Client: My target is a HEAT repeat-containing protein from Rhodospirillales, possibly just one domain of it: MNRADIAAALAAFDGKHKDVLESLAARLTPDARLVRQLCDLSGQEDGKLSAAATWLLKRFQEDGLTFSEKQSEALLDLLDHAAHGEAHWETRLHLLQMLPGLTLPESRKAALLRLFKSQGYLGDPNRFVRAWSYNALAALAARFTELRGEVARLLEAGQGDEAAAVRARLRNIVKQAPWARGG

The starting design is a 73-residue minibinder: QRRRRRRRRSRREFEEFLKAEQEELRRLRRRLQNASGDEAEEILRRLLSNLPNFIELLEYFQYYYGFFFFFFV

The two are predicted to dock like this:
Amino acid sequence: MNRADIAAALAAFDGKHKDVLESLAARLTPDARLVRQLCDLSGQEDGKLSAAATWLLKRFQEDGLTFSEKQSEALLDLLDHAAHGEAHWETRLHLLQMLPGLTLPESRKAALLRLFKSQGYLGDPNRFVRAWSYNALAALAARFTELRGEVARLLEAGQGDEAAAVRARLRNIVKQAPWARGG
Amino acid sequence: QRRRRRRRRSRREFEEFLKAEQEELRRLRRRLQNASGDEAEEILRRLLSNLPNFIELLEYFQYYYGFFFFFFV
Repeated sequence: MNRADIAAALAAFDGKHKDVLESLAARLTPDARLVRQLCDLSGQEDGKLSAAATWLLKRFQEDGLTFSEKQSEALLDLLDHAAHGEAHWETRLHLLQMLPGLTLPESRKAALLRLFKSQGYLGDPNRFVRAWSYNALAALAARFTELRGEVARLLEAGQGDEAAAVRARLRNIVKQAPWARGG
Repeated sequence: QRRRRRRRRSRREFEEFLKAEQEELRRLRRRLQNASGDEAEEILRRLLSNLPNFIELLEYFQYYYGFFFFFFV
């Protein structure tokens, strides 16, 4: 299927029957061409289309797809681009959910930390996005151990989040990351 | 079996998140039933702040996972 066929299939998703997306995932083979096409769709201004495309990418990752370094770089570029306020919050959420399984190159360390600290993810108005931003930040510190002190402080500050569910998510994160416990 | 367990992890994490939001709404509702004056007004303010976010999360869950997580407030 080409990009237009994929876009048309995603546009037919009505938001009430997940089996449309599940059926599409079953028809598609997640090779490099498809991943590139879904990344292209994920960067478009149509928020419903980009959210569905990132959901499919996330679903393939959950099903066992390991993104290459090149594919990981493309997804990190999308995450950075989505931070500038035009992306649908669901697109931001799906990219954050994929991040722990990406190849995180050393050259991206400082920019990724800055992205979370300064670029709106930890301050996102959507509590799902905030919760998974903390989840992704913990993954960054798992990859780059020199960041653990600063990330632990950020996770601790997050315990003051207004949303009970964000605070609950943070407790789960700290439970699974011994280095994040205060002490 | 391992693939099925992986596919259910993100659904379970969403369900846990949604349950935490639902329980907060339930706690606020229970407190409101016996509250008056300034306390009742503060609880209402919190409900008005939390309810739209919870509805958005339910709509997300329906959109990507099919059926409603039952909402009881």

Where do they meet?

Consultant: The site is mostly helical. The binder's first helix runs past target residues E62, F128, W132, A165 and R169, while its second lies against the target's W55, W89, E90 and H94. Both reach the target's R127. The structures are modelled, and every statement about binding is a prediction from those models, not a measurement.

Client: What happens with R6I and R27H?

Consultant: Predicted binding is essentially unchanged. R6 only grazes the target's E62, D63 and G64, and isoleucine packs against E62. Position 27 makes no lasting contact with either side chain. The starting design remains the parent sequence, the one each variant is built on and compared with.

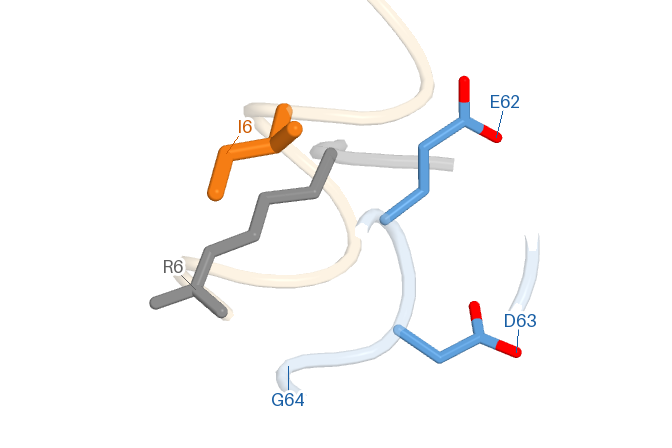
R6I beside target E62, D63 and G64, with the old side chain gray, the new one orange and target residues blue. Here and below, any dashes link polar atoms that lie close in one sampled model; only those that persist from model to model count as bonds in the text.

Client: And E13Y with L57A?

Consultant: The modelled interaction stays about the same, so neither is kept. Tyrosine gives up the salt bridge to target R169 but packs on it and on W132, while binder E16 takes over the bridge. Alanine 57 still touches target F128 but no longer R127. Gains and losses may cancel.

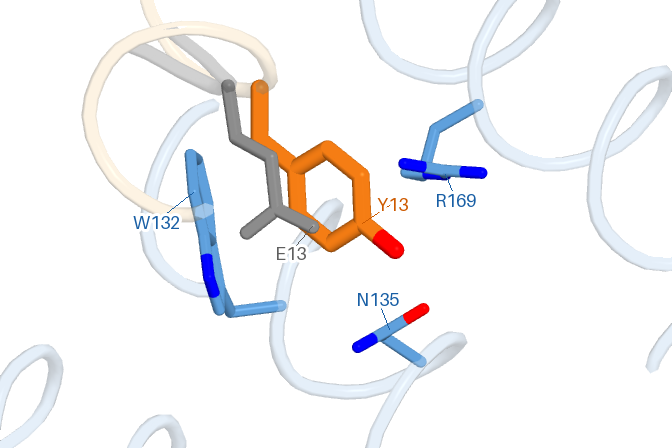
E13Y near target W132, N135 and R169.

Client: How about F14A and E24P?

Consultant: They are predicted to weaken binding greatly and are dropped. In the parent, F14 packs on target Q97 and F128, and E24 on A164. The variant has no reliable pose. Alanine removes a large nonpolar surface and proline can disrupt a helix, so either could be responsible.

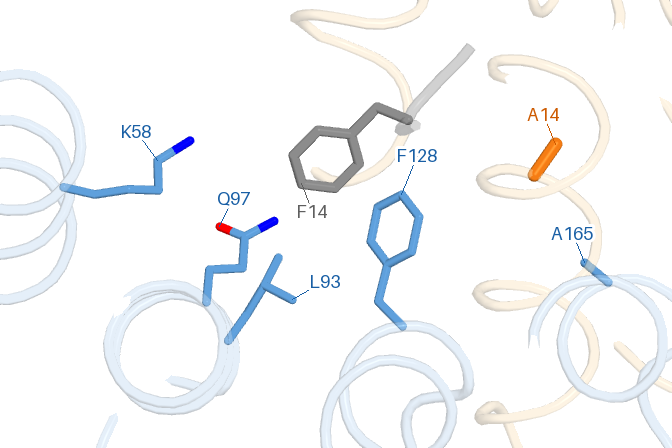
F14A overlaid on the parent's pose, near target L93, Q97 and F128.

Client: What does E21K do alone?

Consultant: It is computed to be highly unfavorable, and the parent stays. Binder E21 forms a salt bridge with target R127 and a hydrogen bond to the backbone of A165, packing against both. The lysine variant cannot be placed with confidence, probably because it brings positive charge up to an arginine and cannot accept a hydrogen bond.

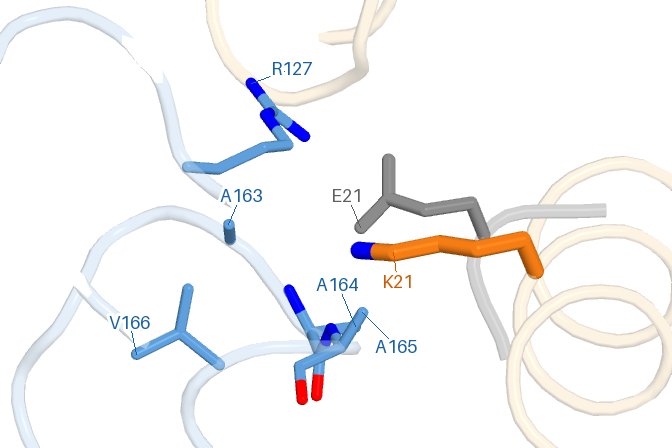
E21K overlaid on the parent's pose, near target R127 and A165.

Client: And E21R together with F14L?

Consultant: Again predicted binding is far weaker, with no dependable pose, and both are discarded. Arginine plausibly meets the same repulsion from target R127 as lysine. Leucine also replaces the ring that lay on target Q97 and F128, but its effect cannot be separated out.

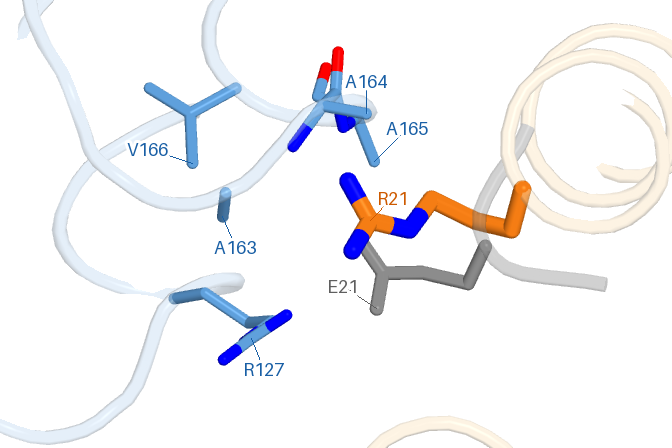
E21R overlaid on the parent's pose, near target R127, A164 and A165.

Client: What about E24Q and Y63F?

Consultant: The modelled interaction gets much weaker, so the parent stands. E24 rests on target A164, and Y63 on the target loop at F13 and G15. Removing a charge and a hydroxyl seems mild, yet no convincing pose emerges. The parent's contacts do not explain it.

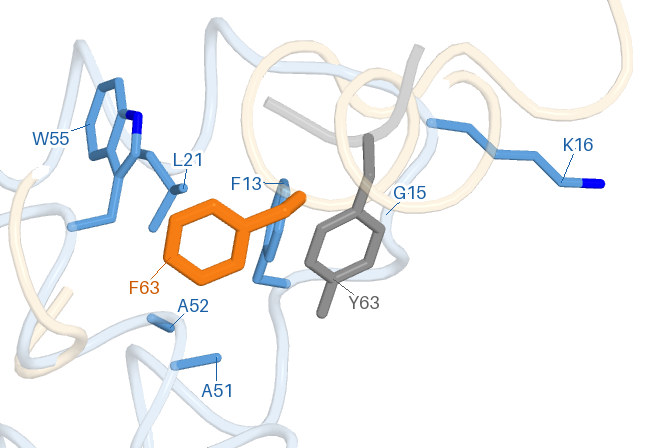
Y63F overlaid on the parent's pose, near target F13, G15 and K16.

Client: How do R3A and Y63R fare?

Consultant: They are predicted to strengthen binding, and this variant becomes the parent sequence. Arginine 63 keeps tyrosine's packing on target F13 and G15 and adds a salt bridge to E90. Alanine 3 settles against target D63, which R3 only brushed. Binder R6 gains a hydrogen bond to the backbone of target E62, while binder Y65 loses one to K58. The new bridge is an appealing explanation, but the substitutions share the credit.

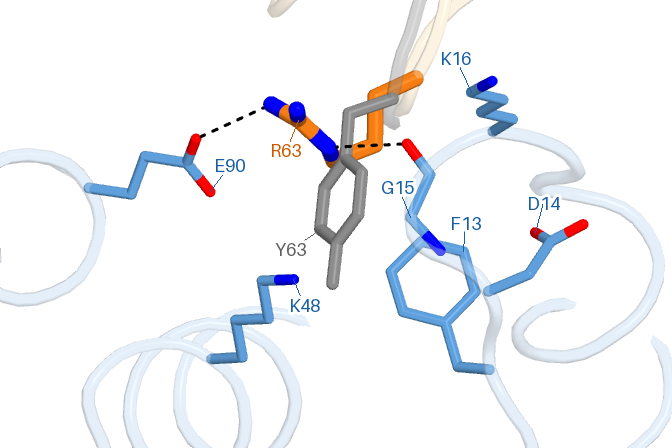
Y63R near target F13, G15 and E90.

Client: What does F17L do to that parent?

Consultant: Predicted binding is stronger, and L17 is carried forward. Phenylalanine touched target R127, F128, A131, W132, A165 and V166, whereas leucine packs on A165 and R169. Binder A20 shifts from target A165 to A164, binder E21 adds a hydrogen bond to the A164 backbone, and Y65 regains its bond to target K58. The smaller side chain may let the helix seat better, despite touching less itself.

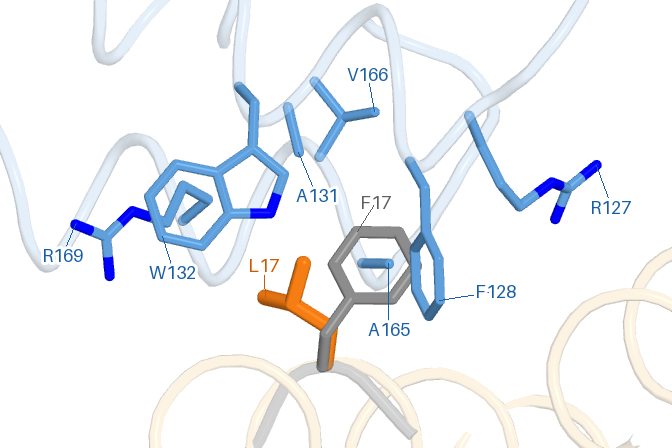
F17L among target F128, A131, W132, A165 and R169.

Client: And E21I with L57V?

Consultant: The pair is computed to be very unfavorable and is not kept. Isoleucine can make neither E21's salt bridge to target R127 nor its side-chain hydrogen bonds, and valine shortens a residue that packed on target F128. With no trustworthy pose, I can only suspect position 21, given the lysine result.

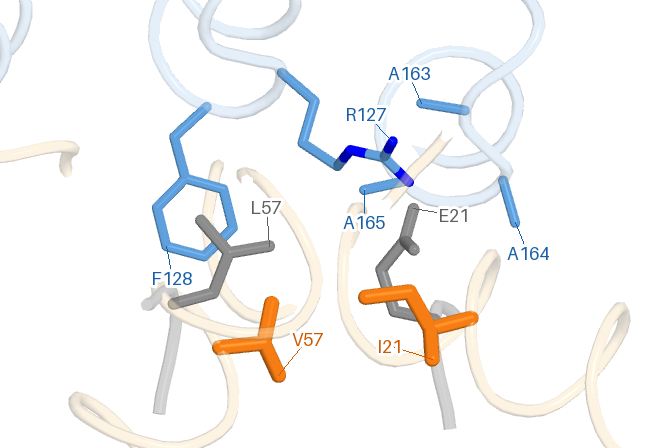
E21I and L57V overlaid on the parent's pose, near target R127, F128 and A165.

Client: What about E21T alone?

Consultant: The modelled interaction gets far weaker, so glutamate stays. Threonine hardly reaches target A165, and the bridge to R127 and the backbone hydrogen bonds to A164 and A165 are gone. Since threonine is neutral, repulsion cannot be the whole story here. The site seems to need a carboxylate within reach.

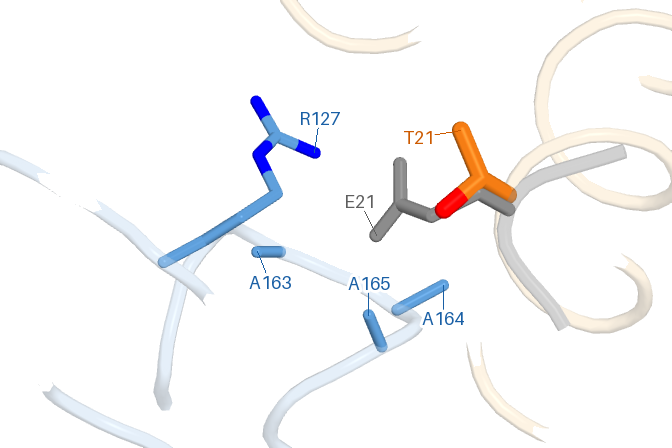
E21T near target R127, A164 and A165.

Client: What is the outcome for L18F?

Consultant: It is predicted to weaken binding and is set aside. Neither side chain holds a contact with the target, but binder E13 loses its salt bridge to target R169. The bulkier ring might disturb the binder's own packing, though the contacts do not show how.

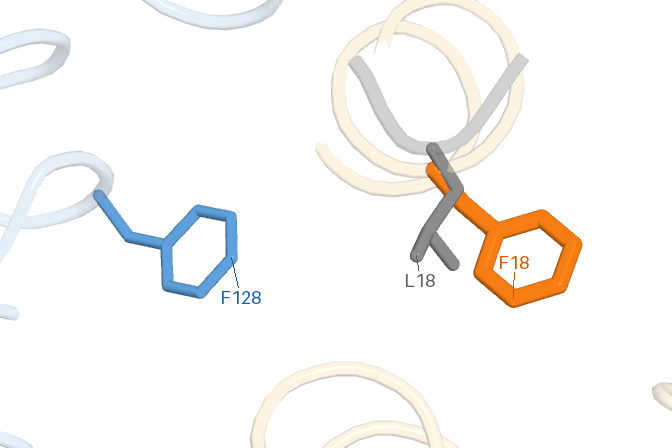
L18F with target F128.

Client: And F14L combined with Y60R?

Consultant: Predicted binding is much weaker, and the parent is retained. F14 now packs on target L93, Q97 and W132, all of which leucine loses. Y60 lies against target W89, E90, L93 and H94. Arginine keeps its hydrogen bond to H94 and adds a salt bridge to E90, but stops packing on both. The bridge evidently does not make up for the losses, although either substitution could dominate.

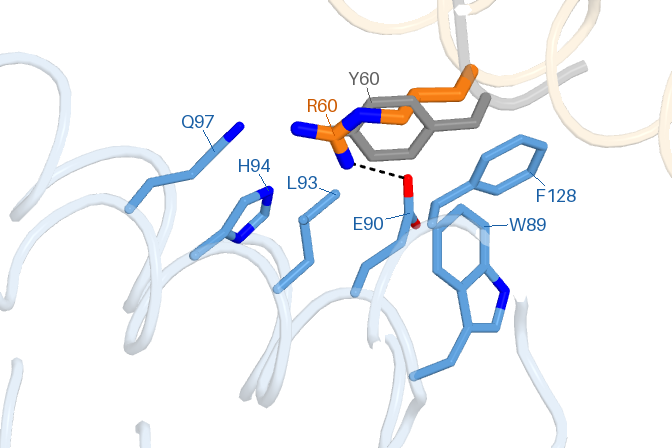
Y60R near target W89, E90, L93 and H94.

Client: How about E16Q and Y65H?

Consultant: They are computed to be about neutral and are not adopted. Glutamine hydrogen-bonds to target N172, which E16 scarcely touched. Histidine drops Y65's bond to target K58 and only skims K18, and binder S10 loses its bond to target E62. These polar contacts appear exchangeable.

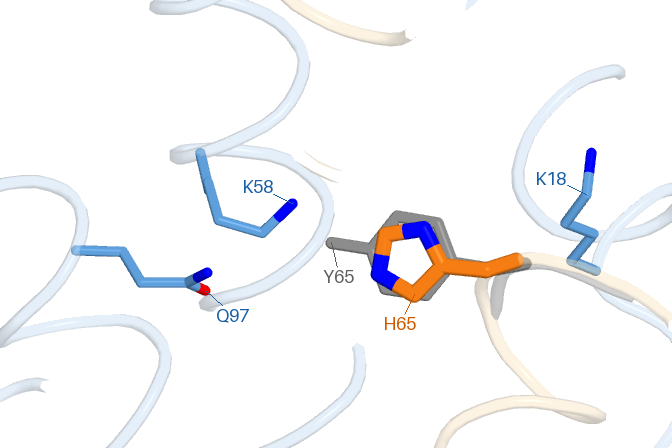
Y65H near target K18, K58 and Q97.

Client: What do E21D and R63F do?

Consultant: The modelled interaction gets weaker, so the parent keeps both residues. The shorter aspartate holds on to the salt bridge with target R127 and the backbone bond to A165, but misses A164. Phenylalanine still packs on target F13 and G15, without arginine's bridge to E90 or its bond to the G15 backbone. The decline is milder than with E21T, which fits a need for negative charge, but I cannot divide it between the two.

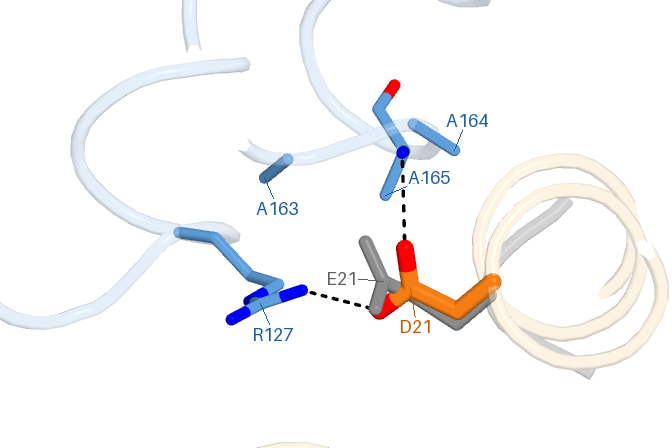
E21D near target R127, A164 and A165.

Client: And A3S?

Consultant: Predicted binding hardly moves, and alanine stays. Serine packs on target D63 just as alanine does, and its hydroxyl finds no hydrogen bond to the target.

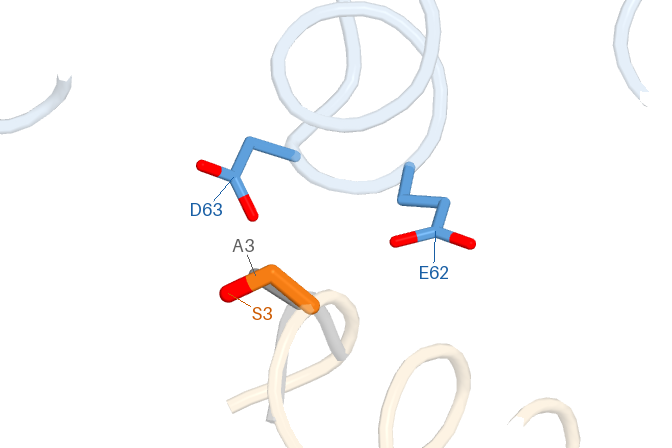
A3S beside target E62 and D63.

Client: What about S10R with E13I?

Consultant: The pair is computed to be favorable and gives a new parent sequence. S10 only hydrogen-bonded to target E62. Arginine forms a salt bridge there, packs on Q97 and W132, and bonds to the Q97 backbone, despite the like charge of nearby target K58. Isoleucine 13 gives up glutamate's bridge to target R169 but packs on R169 and W132, while binder E16 moves against target A168 and R169. Fuller coverage around W132 may be the reason, though neither substitution is seen alone.

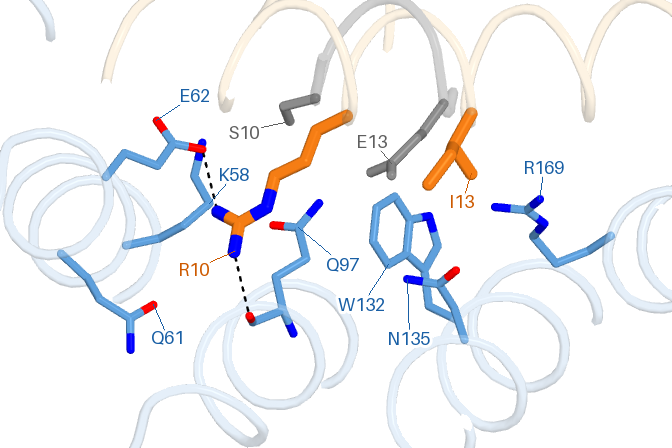
S10R and E13I near target E62, Q97, W132 and R169.

Client: How do N53A and Y64Q compare with that?

Consultant: The modelled interaction is about as strong, and the parent stands. Alanine packs on target R127 and F128 as asparagine did. Y64 touched target F13, L21, W55, E90 and H94, while glutamine keeps only W55, with a hydrogen bond to it. New bonds from binder R6 and R10 to target Q61 may compensate, but the contacts leave this tolerance largely unexplained.

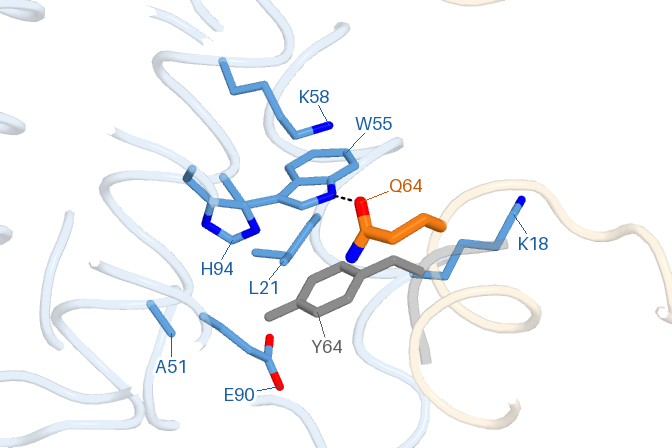
Y64Q near target L21, W55, E90 and H94.

Client: And F14V with R46K?

Consultant: Predicted binding is much the same, so neither is taken up. F14 packs on target L93 and W132, whereas valine only grazes W132. Position 46 stays out of steady contact. The ring at 14 thus seems dispensable in this parent, perhaps because R10 and I13 also cover target W132. That cautions against blaming position 14 for the earlier paired losses.

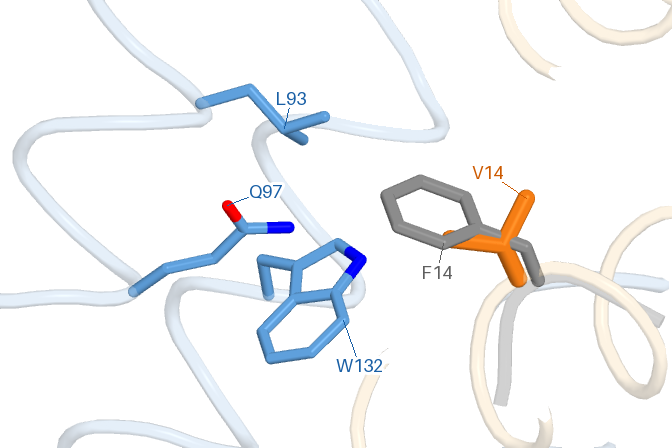
F14V near target L93, Q97 and W132.

Client: Which design is best overall?

Consultant: The one carrying R3A, S10R, E13I, F17L and Y63R. Its predicted binding is far stronger than the starting design's, and its interface is modelled with confidence: QRARRRRRRRRRIFEELLKAEQEELRRLRRRLQNASGDEAEEILRRLLSNLPNFIELLEYFQRYYGFFFFFFV

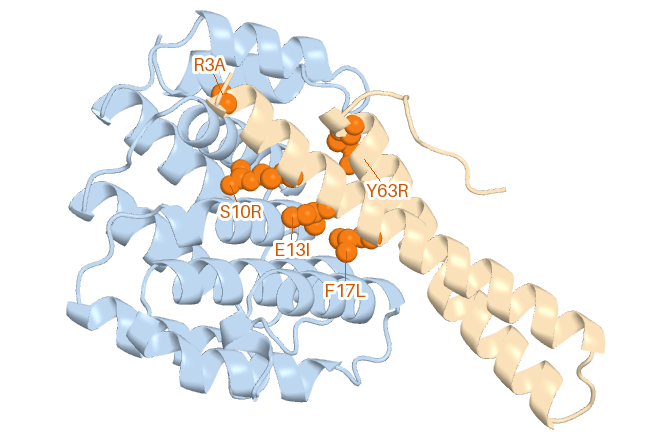
The final complex, with the target pale blue, the binder pale orange and side chains that differ from the start as orange spheres.

Client: So what does this target want from a binder?

Consultant: Most clearly, the predictions favor glutamate at binder position 21, pairing with target R127 and the backbone of A164 and A165. At 17 they prefer leucine to phenylalanine, against target F128, A131 and A165. They also favor arginine at 10, reaching target E62 and Q97, alongside isoleucine at 13 on W132 and R169. On the second helix, they support arginine at 63 near target E90 and keeping tyrosine at 60 against W89, L93 and H94. The evidence for 10, 13, 60 and 63 comes only from paired substitutions.

Binder positions 14, 53 and 64 accept smaller residues in the best design, and 27 and 46 tolerate the changes tried. The predictions argue against a positive or neutral residue at 21 and against phenylalanine at 18. Less certainly, they discourage phenylalanine at 63 and proline within the helix at 24.